An antibody Fv against a phage tail assembly protein

The binder covered a mostly helical surface of a phage tail assembly protein from Candidatus Hydrogenedentes, where methionines and aromatic rings lay among charged and polar side chains. The sequence used may be a single domain of the protein. Every structure and binding outcome here was predicted, and none was measured.

Target: MEQENHAAAAARADSGDRKTFTLDRPYRLATGVMLEQVTVRRAKVRDMKIAQARGNGTAEMELAMISICSDPPITPEDLDEMDFKDYLAIQGFFR

Starting Fv: VH: EVQLVESGGGLVQPGGSLRLSCAASGYTISDYFMHWVRQAPGKGLEWIGGIIAGLDMTIFSPKFKGRFTISADTSKNTAYLQMNSLRAEDTAVYYCARRQFFVAFDYWGQGTLVTVSS VL: DIQMTQSPSSLSASVGDRVTITCRASSSVRSFYLHWYQQKPGKAPKLLIYSARVLQSGVPSRFSGSRSGTDFTLTISSLQPEDFATYYCQQHYSRPTFGQGTKVEIK

Backbone model:
Amino acid sequence: MEQENHAAAAARADSGDRKTFTLDRPYRLATGVMLEQVTVRRAKVRDMKIAQARGNGTAEMELAMISICSDPPITPEDLDEMDFKDYLAIQGFFR
Amino acid sequence: EVQLVESGGGLVQPGGSLRLSCAASGYTISDYFMHWVRQAPGKGLEWIGGIIAGLDMTIFSPKFKGRFTISADTSKNTAYLQMNSLRAEDTAVYYCARRQFFVAFDYWGQGTLVTVSS
Amino acid sequence: DIQMTQSPSSLSASVGDRVTITCRASSSVRSFYLHWYQQKPGKAPKLLIYSARVLQSGVPSRFSGSRSGTDFTLTISSLQPEDFATYYCQQHYSRPTFGQGTKVEIK
């Protein structure tokens, strides 16, 4: 039965806080996994506090925030290897 | 329209203290970084520090840590730079600048002059 | 901390000239975190380019940014009278730091 799956998807869609990006330049993460898509959610205050502990008001904080909000999880180091246009698109979601 | 207005500059003696204000309008400061940048006469830009006003989280240039502090009052939509133990080399125009998340300083105030002299 | 070194420190140019300003970081800075500002006398700096190559809204297309190896460049393809100013690069990969500035003057 797909009722619970549809309800969960509807709940996420109702919040309007997620977006899926298909990368123009898929690439291999440090784990060996090929990254072809990433879904990001809106950052919450708790996410920003966690990110600040990892990087103090710099790119480290901003990369950590994307890492925390991404599915699948992408490390800041793996984000550094992402294609420039793909990263700008994802970054724009948080602006 | 987004506007930032600095105030509180003036003449102060060495060793003195001064508090600068940065009043923001056209947006709510709690979701943005607010930074302080200064420029000595005829010199380049020098970053002092910044705050995420809604989280009361700060970052400082090591040069100013201990003498300067940054705070914000979100109910007044205003950020502050407290400057203590002022020296002649602190003479500068002091700017506040908003940093949009993931981008550079996109809006600046017009600056307030601080002169430190006997 | 990452130091930013601009060259030249000043230049003289005529209207219509192509102008190139270079900014070199003391350690690796990703393009995403390198920015350019224009400052006219008595005025606050104005953001021109962020993330090395993205024009800020309202900035004329004669401005462009690029990276070549370890250097970042700001190019004005055809200098206009309103472009005589001082230009600063700035990074925030680490704690924000500015280059020392490049003054563009009328020849």
């Amino acid at each position: 039965m797909e009722q619970e799956n549809h309800a969960a998807a509807a709940a996420r869609a109702d919040s309007g806080d997620r977006k899926t990006f298909t990368l123009d330049r898929p690439y291999r993460l440090a784990t060996g996994v090929m990254l072809e898509q990433v879904t990001v959610r809106r950052a919450k205050v708790r996410d920003m506090k966690i990110a600040q502990a990892r990087g103090n008001g710099t790119a480290e904080m901003e990369l950590a925030m994307i890492s925390i909000c991404s599915d699948p999880p992408i490390t800041p180091e793996d984000l550094d290897e992402m294609d420039f246009k793909d990263y700008l698109a994802i970054q724009g979601f948080f602006r | 329209e987004v506007q930032l207005v600095e105030s509180g500059g003036g003449l102060v003696q060495p060793g003195g203290s001064l508090r600068l204000s940065c009043a923001a309008s056209g947006y709510t400061i709690s979701d943005y970084f607010m930074h302080w940048v200064r420029q000595a006469p005829g010199k380049g830009l020098e970053w002092i520090g910044g705050i995420i006003a809604g989280l009361d989280m700060t970052i400082f240039s090591p040069k100013f840590k201990g003498r300067f502090t940054i705070s914000a009052d979100t109910s007044k939509n205003t950020a502050y730079l407290q400057m203590n133990s002022l020296r002649a080399e602190d003479t500068a125009v002091y700017y506040c600048a908003r940093r949009q998340f993931f981008v550079a300083f996109d809006y600046w105030g017009q600056g307030t002059l601080v002169t430190v002299s006997s | 901390d990452i130091q930013m070194t601009q060259s030249p420190s000043s230049l003289s140019a005529s209207v219509g000239d192509r102008v190139t300003i270079t900014c070199r970081a003391s350690s690796s800075v990703r393009s995403f975190y390198l920015h350019w500002y224009q400052q006219k006398p008595g005025k606050a700096p104005k953001l021109l380019i962020y993330s090395a190559r993205v024009l800020q809204s309202g900035v004329p297309s004669r401005f462009s940014g690029s990276r070549s190896g370890t250097d970042f460049t700001l190019t004005i393809s055809s200098l206009q009278p309103e472009d005589f100013a001082t230009y600063y690069c700035q990074q925030h990969y680490s704690r924000p730091t500015f280059g020392q500035g490049t003054k563009v003057e009328i020849k």

Numbering runs sequentially along each chain. Binder residues are marked heavy or light, and all others belong to the target. A script chose the mutations, making each variant from the incumbent, the best design so far.

The first variant, heavy Phe101 to Arg with light Tyr33 to Trp, came out far behind in the prediction. No reliable pose emerged. Heavy Phe101 had rested against target Met48 and Met65, probably poor company for a charge, while light Tyr33 had hydrogen-bonded to target Tyr87 through a hydroxyl that tryptophan lacks.

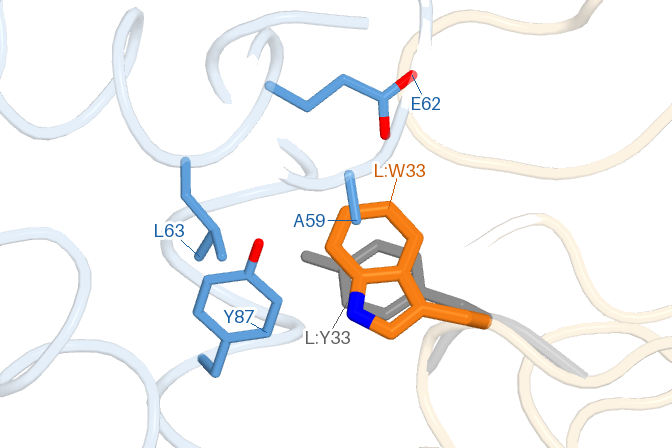
Light Tyr33 to Trp, overlaid on the incumbent's pose near target Ala59 and Tyr87, with the old side chain gray, the new one orange and target residues blue. Each close-up shows one of several predicted models, with close polar atoms joined by dashes; a bond that most other predictions lack is treated as absent in the text.

Heavy Gln100 to Phe, light Tyr33 to Arg and light Tyr93 to Phe were together predicted to destabilize the complex severely. The model could not place this Fv with confidence. Heavy Gln100 had only grazed target Arg95, whereas both tyrosines had lain against target Ala59, so disruption there was one possible cause.

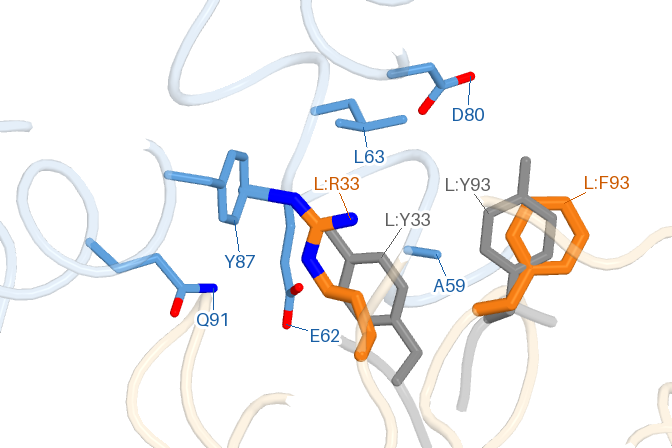
Light Tyr33 to Arg and Tyr93 to Phe near target Ala59, Glu62 and Tyr87.

Heavy Thr58 to Glu with light Tyr33 to Ser drew level in the prediction, and the starting design stayed. The serine lost the bond to target Tyr87 and scarcely reached Ala59, while heavy Glu58 gained a backbone hydrogen bond to target Asn56. Either the tyrosine was dispensable or other gains offset its loss.

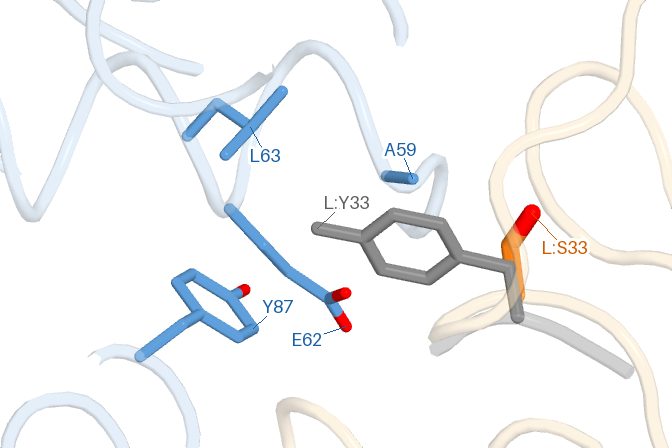
Light Tyr33 to Ser near target Ala59 and Tyr87.

Heavy Ile52 to Tyr and Arg99 to Phe came out ahead in the prediction, and the pair became the incumbent. Heavy position 52 traded target Met61 for Met48, whose flexible, sulfur-bearing side chain suits an aromatic neighbor. Heavy Phe99 gave up the salt bridge to target Glu62, while light His92 settled against that glutamate and heavy Val103 against target Arg95. Better packing apparently outweighed the lost charge pair.

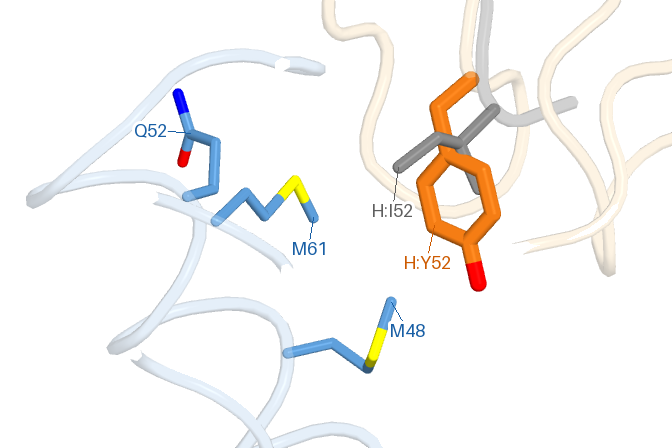
Heavy Ile52 to Tyr near target Met48, Gln52 and Met61.

Next came heavy Leu55 to Ile with light Tyr93 to Phe, which was predicted to stabilize the complex and was carried forward. The differently branched isoleucine kept target Met48 and Lys49 and added Gln52. Light Phe93 still covered target Ala59 and formed a backbone-to-backbone hydrogen bond with it, needing no hydroxyl. Heavy Tyr52 also reached target Met61, and light Phe32 reached Gln91, suggesting a snugger fit overall.

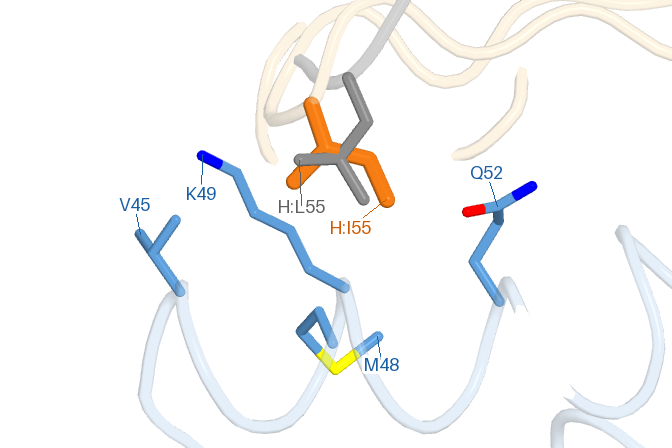
Heavy Leu55 to Ile near target Met48, Lys49 and Gln52.

With heavy Phe102 and light Phe93 both changed to Val, the design fell far behind in the prediction. Its pose was left unresolved. Heavy Phe102 had nestled among target Glu62, Met65, Ile66, Gln91 and Phe94, a largely nonpolar pocket that valine was probably too short to fill. The ring lost beside target Ala59 may also have mattered.

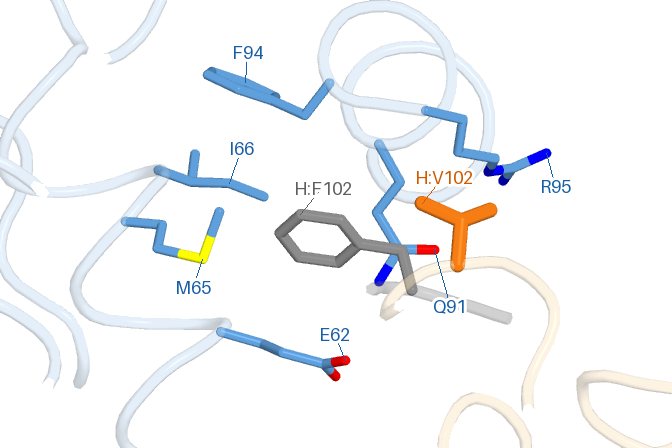
Heavy Phe102 to Val, overlaid on the incumbent's pose among target Met65, Ile66, Gln91 and Phe94.

Heavy Tyr52 to Arg with heavy Ile59 to His was predicted to destabilize the complex greatly. The arginine only skimmed target Met48, where the ring had covered both Met48 and Met61, and the histidine lost the isoleucine's contact with target Asn56 and Gly57. More polar side chains seemed to fit this patch poorly.

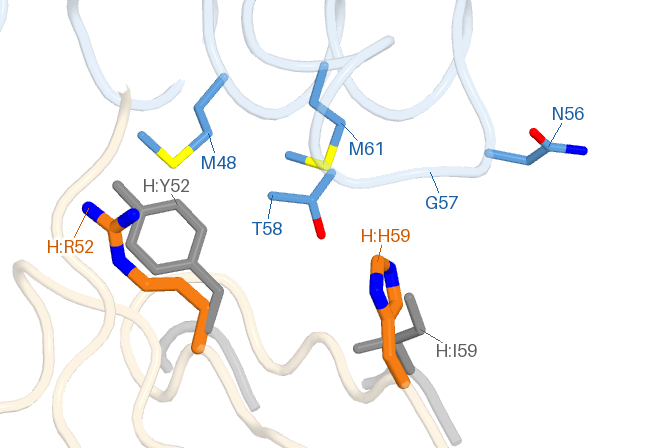
Heavy Tyr52 to Arg and Ile59 to His near target Met48, Asn56, Gly57 and Met61.

The variant carrying heavy Phe99 to His and light Phe32 to Ile came out well behind in the prediction, by a large margin. It gave no trustworthy pose. Heavy Phe99 had made little target contact, but light Phe32 had spanned target Phe84, Tyr87, Leu88 and Gln91. A short, branched side chain may have fitted there badly, though the histidine could not be ruled out.

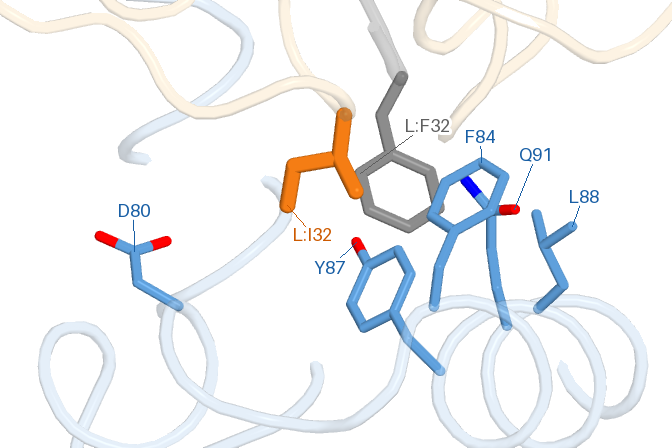
Light Phe32 to Ile near target Phe84, Tyr87, Leu88 and Gln91.

Heavy Phe33 to Tyr with light Phe32 to Leu also came out behind in the prediction. The tyrosine added a hydrogen bond to the backbone of target Gly57, but the leucine held only target Phe84 and Tyr87, releasing Leu88 and Gln91. Heavy Phe101 also left target Glu62. The new bond apparently did not repay the lost packing.

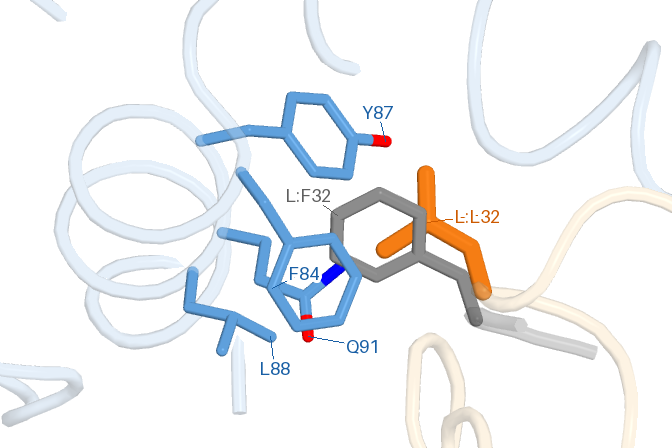
Light Phe32 to Leu near target Phe84, Tyr87, Leu88 and Gln91.

For light Phe32 to Gln with light His92 to Arg, the prediction was a large destabilization. The glutamine kept target Phe84 and Tyr87 but lost Leu88 and Gln91. The arginine formed a salt bridge with target Glu62 and hydrogen bonds with Thr58, yet lost the histidine's backbone bond to Ala59. Heavy Tyr52 also slipped off target Met61, hinting that the longer side chain shifted the binder.

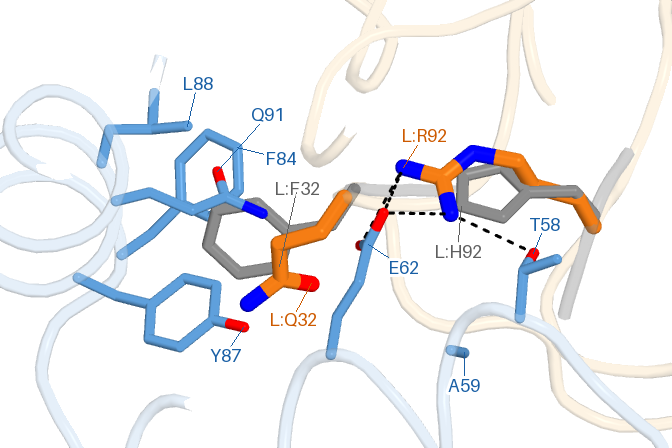
Light Phe32 to Gln and His92 to Arg near target Thr58, Glu62, Phe84 and Tyr87.

Light Phe32 to Leu, now with light Arg53 to Trp, landed far behind in the prediction. The leucine again left target Leu88 and Gln91, and the tryptophan, for all its bulk, met only target Phe84, as the arginine had. Nothing replaced the lost coverage, although the contacts did not explain the size of the drop.

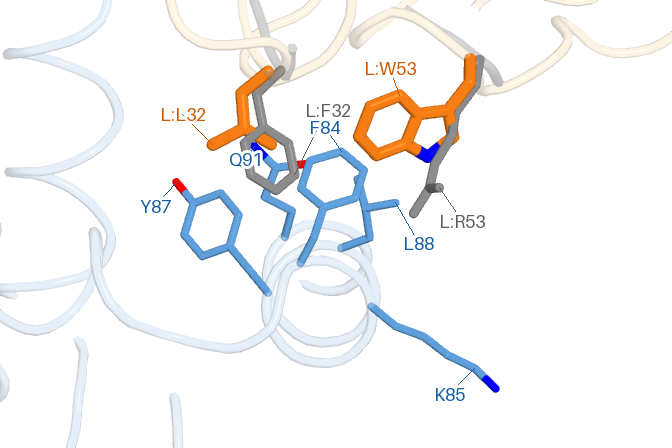
Light Phe32 to Leu and Arg53 to Trp near target Phe84, Tyr87 and Leu88.

Heavy Phe99 to Ile and Phe101 to Met were predicted to destabilize the complex sharply. No dependable binding geometry was found. Heavy Phe101 had covered target Met48, Met61, Glu62 and Met65. Both replacements were hydrophobic, which suggested that the flat, rigid shape of at least one ring mattered.

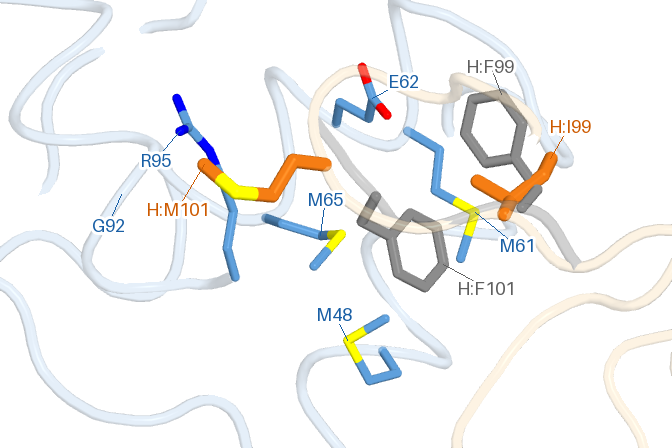
Heavy Phe99 to Ile and Phe101 to Met, overlaid on the incumbent's pose near target Met48, Met61, Glu62 and Met65.

Light Pro96 to Tyr came out ahead in the prediction and became the incumbent. The proline had made no consistent target contact, whereas the tyrosine hydrogen-bonded to the backbone of target Gly57. Light His92 gained target Thr58, and heavy Phe102 a backbone bond to Arg95, though heavy positions 52, 55 and 59 each shed some contact. This mutation stood alone, so the gain was its own, plausibly from extending a hydroxyl to exposed target backbone.

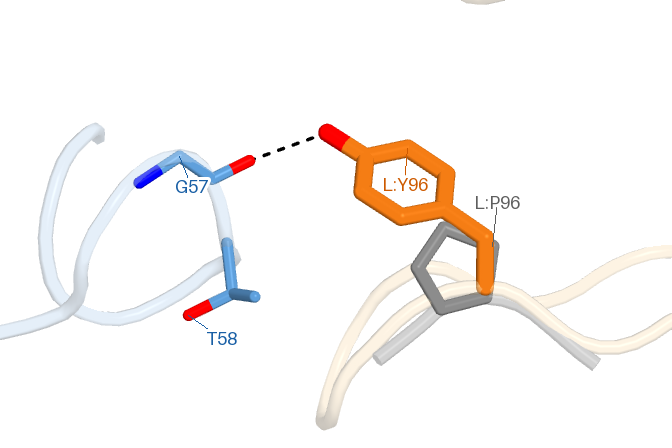
Light Pro96 to Tyr near target Gly57 and Thr58.

Light Ser31 to Pro, Phe32 to Gln and His92 to Arg together fell far behind in the prediction. The proline stayed against target Phe84, and the glutamine again left Leu88 and Gln91. Once more the arginine paired with target Glu62 but lost the backbone bond to Ala59, and heavy Phe33 came away from target Gly57. The salt bridge seemed a poor exchange for the histidine's fit.

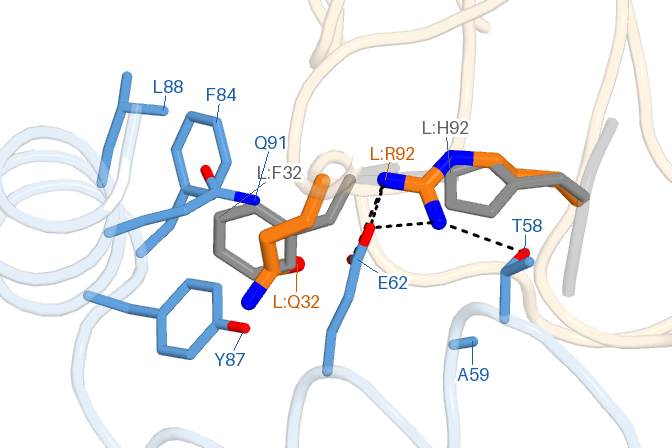
Light His92 to Arg and Phe32 to Gln near target Thr58, Ala59, Glu62 and Phe84.

Heavy Ile55 to Val with light Tyr33 to Asp was predicted to destabilize the complex. The valine preserved contact with target Met48 and Lys49, and the aspartate with Ala59. However, the aspartate's negative charge sat close to target Glu62, making repulsion the likelier cause.

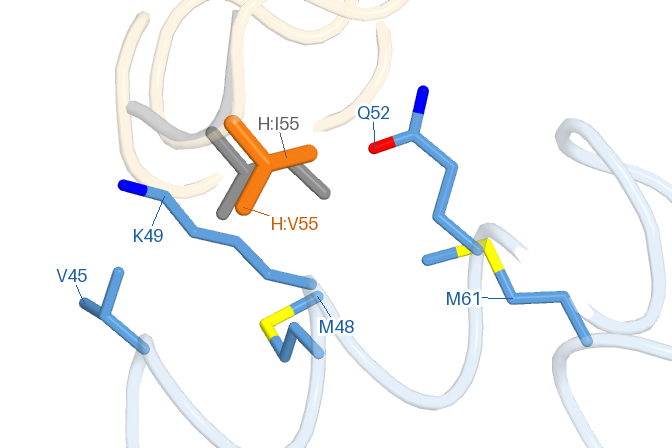
Heavy Ile55 to Val near target Met48 and Lys49.

The prediction placed light Arg53 to Gly with light Phe93 to Trp behind the incumbent. The tryptophan extended from target Ala59 to Leu63, but glycine had no side chain to offer target Phe84, and light Phe32 withdrew from Leu88 and Gln91. Uncovering that nonpolar patch probably cost more than the larger ring gained.

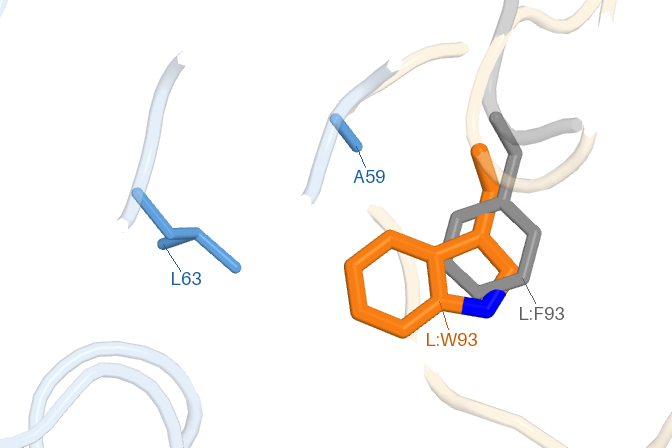
Light Phe93 to Trp near target Ala59 and Leu63.

Heavy Met57 to Tyr, light Tyr33 to Met and light Val54 to Gln came out far behind in the prediction. The pose was too uncertain to interpret. Heavy Met57 had lain along target Gln52, Asn56, Gly57 and Met61, which a rigid ring might follow less well. Light Tyr33 had met target Ala59 and light Val54 target Leu88, so any of these mutations could have contributed.

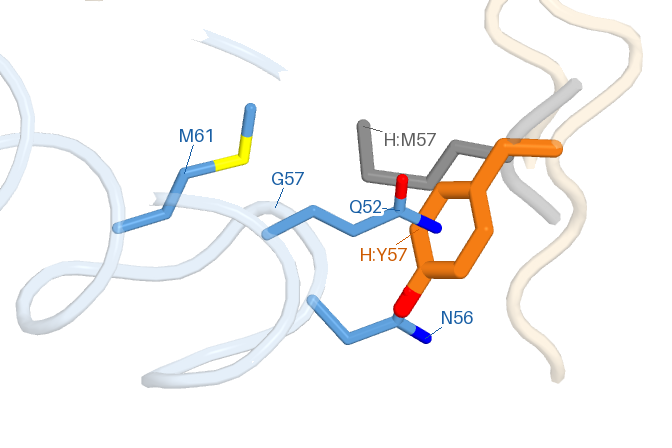
Heavy Met57 to Tyr, overlaid on the incumbent's pose near target Gln52, Asn56, Gly57 and Met61.

Light Phe32 to Gln, Arg53 to Ile and Phe93 to Asp were predicted to stabilize the complex, and the variant became the incumbent. The glutamine again held only target Phe84 and Tyr87, but the isoleucine covered both Phe84 and Leu88, perhaps taking over part of the old ring's role. The aspartate merely brushed target Ala59 and Glu60, while heavy Phe99 and Phe101 gained target Thr58. No mutation could take sole credit, but light Gln32 was evidently tolerable, casting more suspicion on its earlier partner, light Arg92.

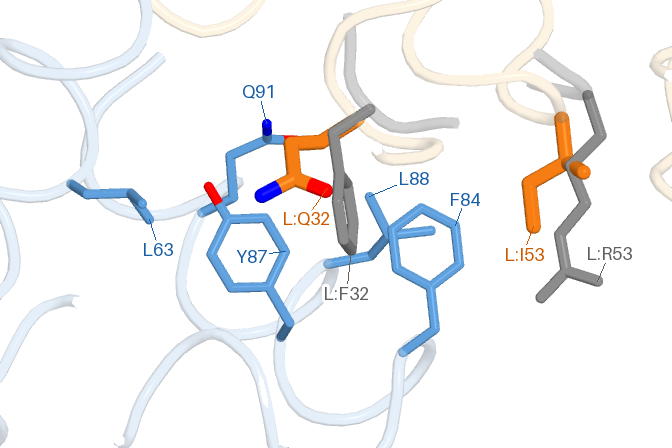
Light Phe32 to Gln and Arg53 to Ile near target Phe84, Tyr87 and Leu88.

That design was the best overall, far ahead of the start in the prediction and with a confidently modelled interface. It carried heavy Tyr52, Ile55 and Phe99 and light Gln32, Ile53, Asp93 and Tyr96.

Final Fv: VH: EVQLVESGGGLVQPGGSLRLSCAASGYTISDYFMHWVRQAPGKGLEWIGGIYAGIDMTIFSPKFKGRFTISADTSKNTAYLQMNSLRAEDTAVYYCARFQFFVAFDYWGQGTLVTVSS VL: DIQMTQSPSSLSASVGDRVTITCRASSSVRSQYLHWYQQKPGKAPKLLIYSAIVLQSGVPSRFSGSRSGTDFTLTISSLQPEDFATYYCQQHDSRYTFGQGTKVEIK

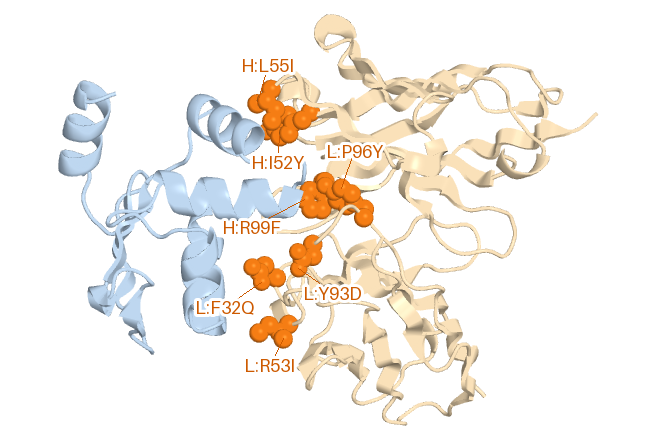
The whole final complex, with the target pale blue, the binder pale orange and side chains that differ from the start as orange spheres.

The predictions favored an aromatic core, with heavy Phe101 over target Met61 and Met65, heavy Phe102 beside Met65, Ile66 and Phe94, and heavy Tyr52 against Met48. Heavy Ile55 and Met57 extended this nonpolar surface toward target Lys49 and Gln52. The patch around target Phe84 and Leu88 appeared to want hydrophobic cover, whether from a ring at light 32 or from light Ile53 alongside Gln32 and Val54. Among polar contacts, the favored design had light His92 bonded to target Glu62, light Tyr96 to Thr58, light Tyr33 to the Ala59 backbone, and light Arg30 paired with Asp80.

The predictions disfavored replacing the core rings with smaller or charged side chains, placing an acid at light 33 near target Glu62, and shrinking light 32 without other cover for target Leu88. Most of these inferences rested on combined mutations. Salt bridges to target Glu62 appeared less valuable than close fit, since one was given up in a variant that came out ahead, and both variants that added one fell far behind.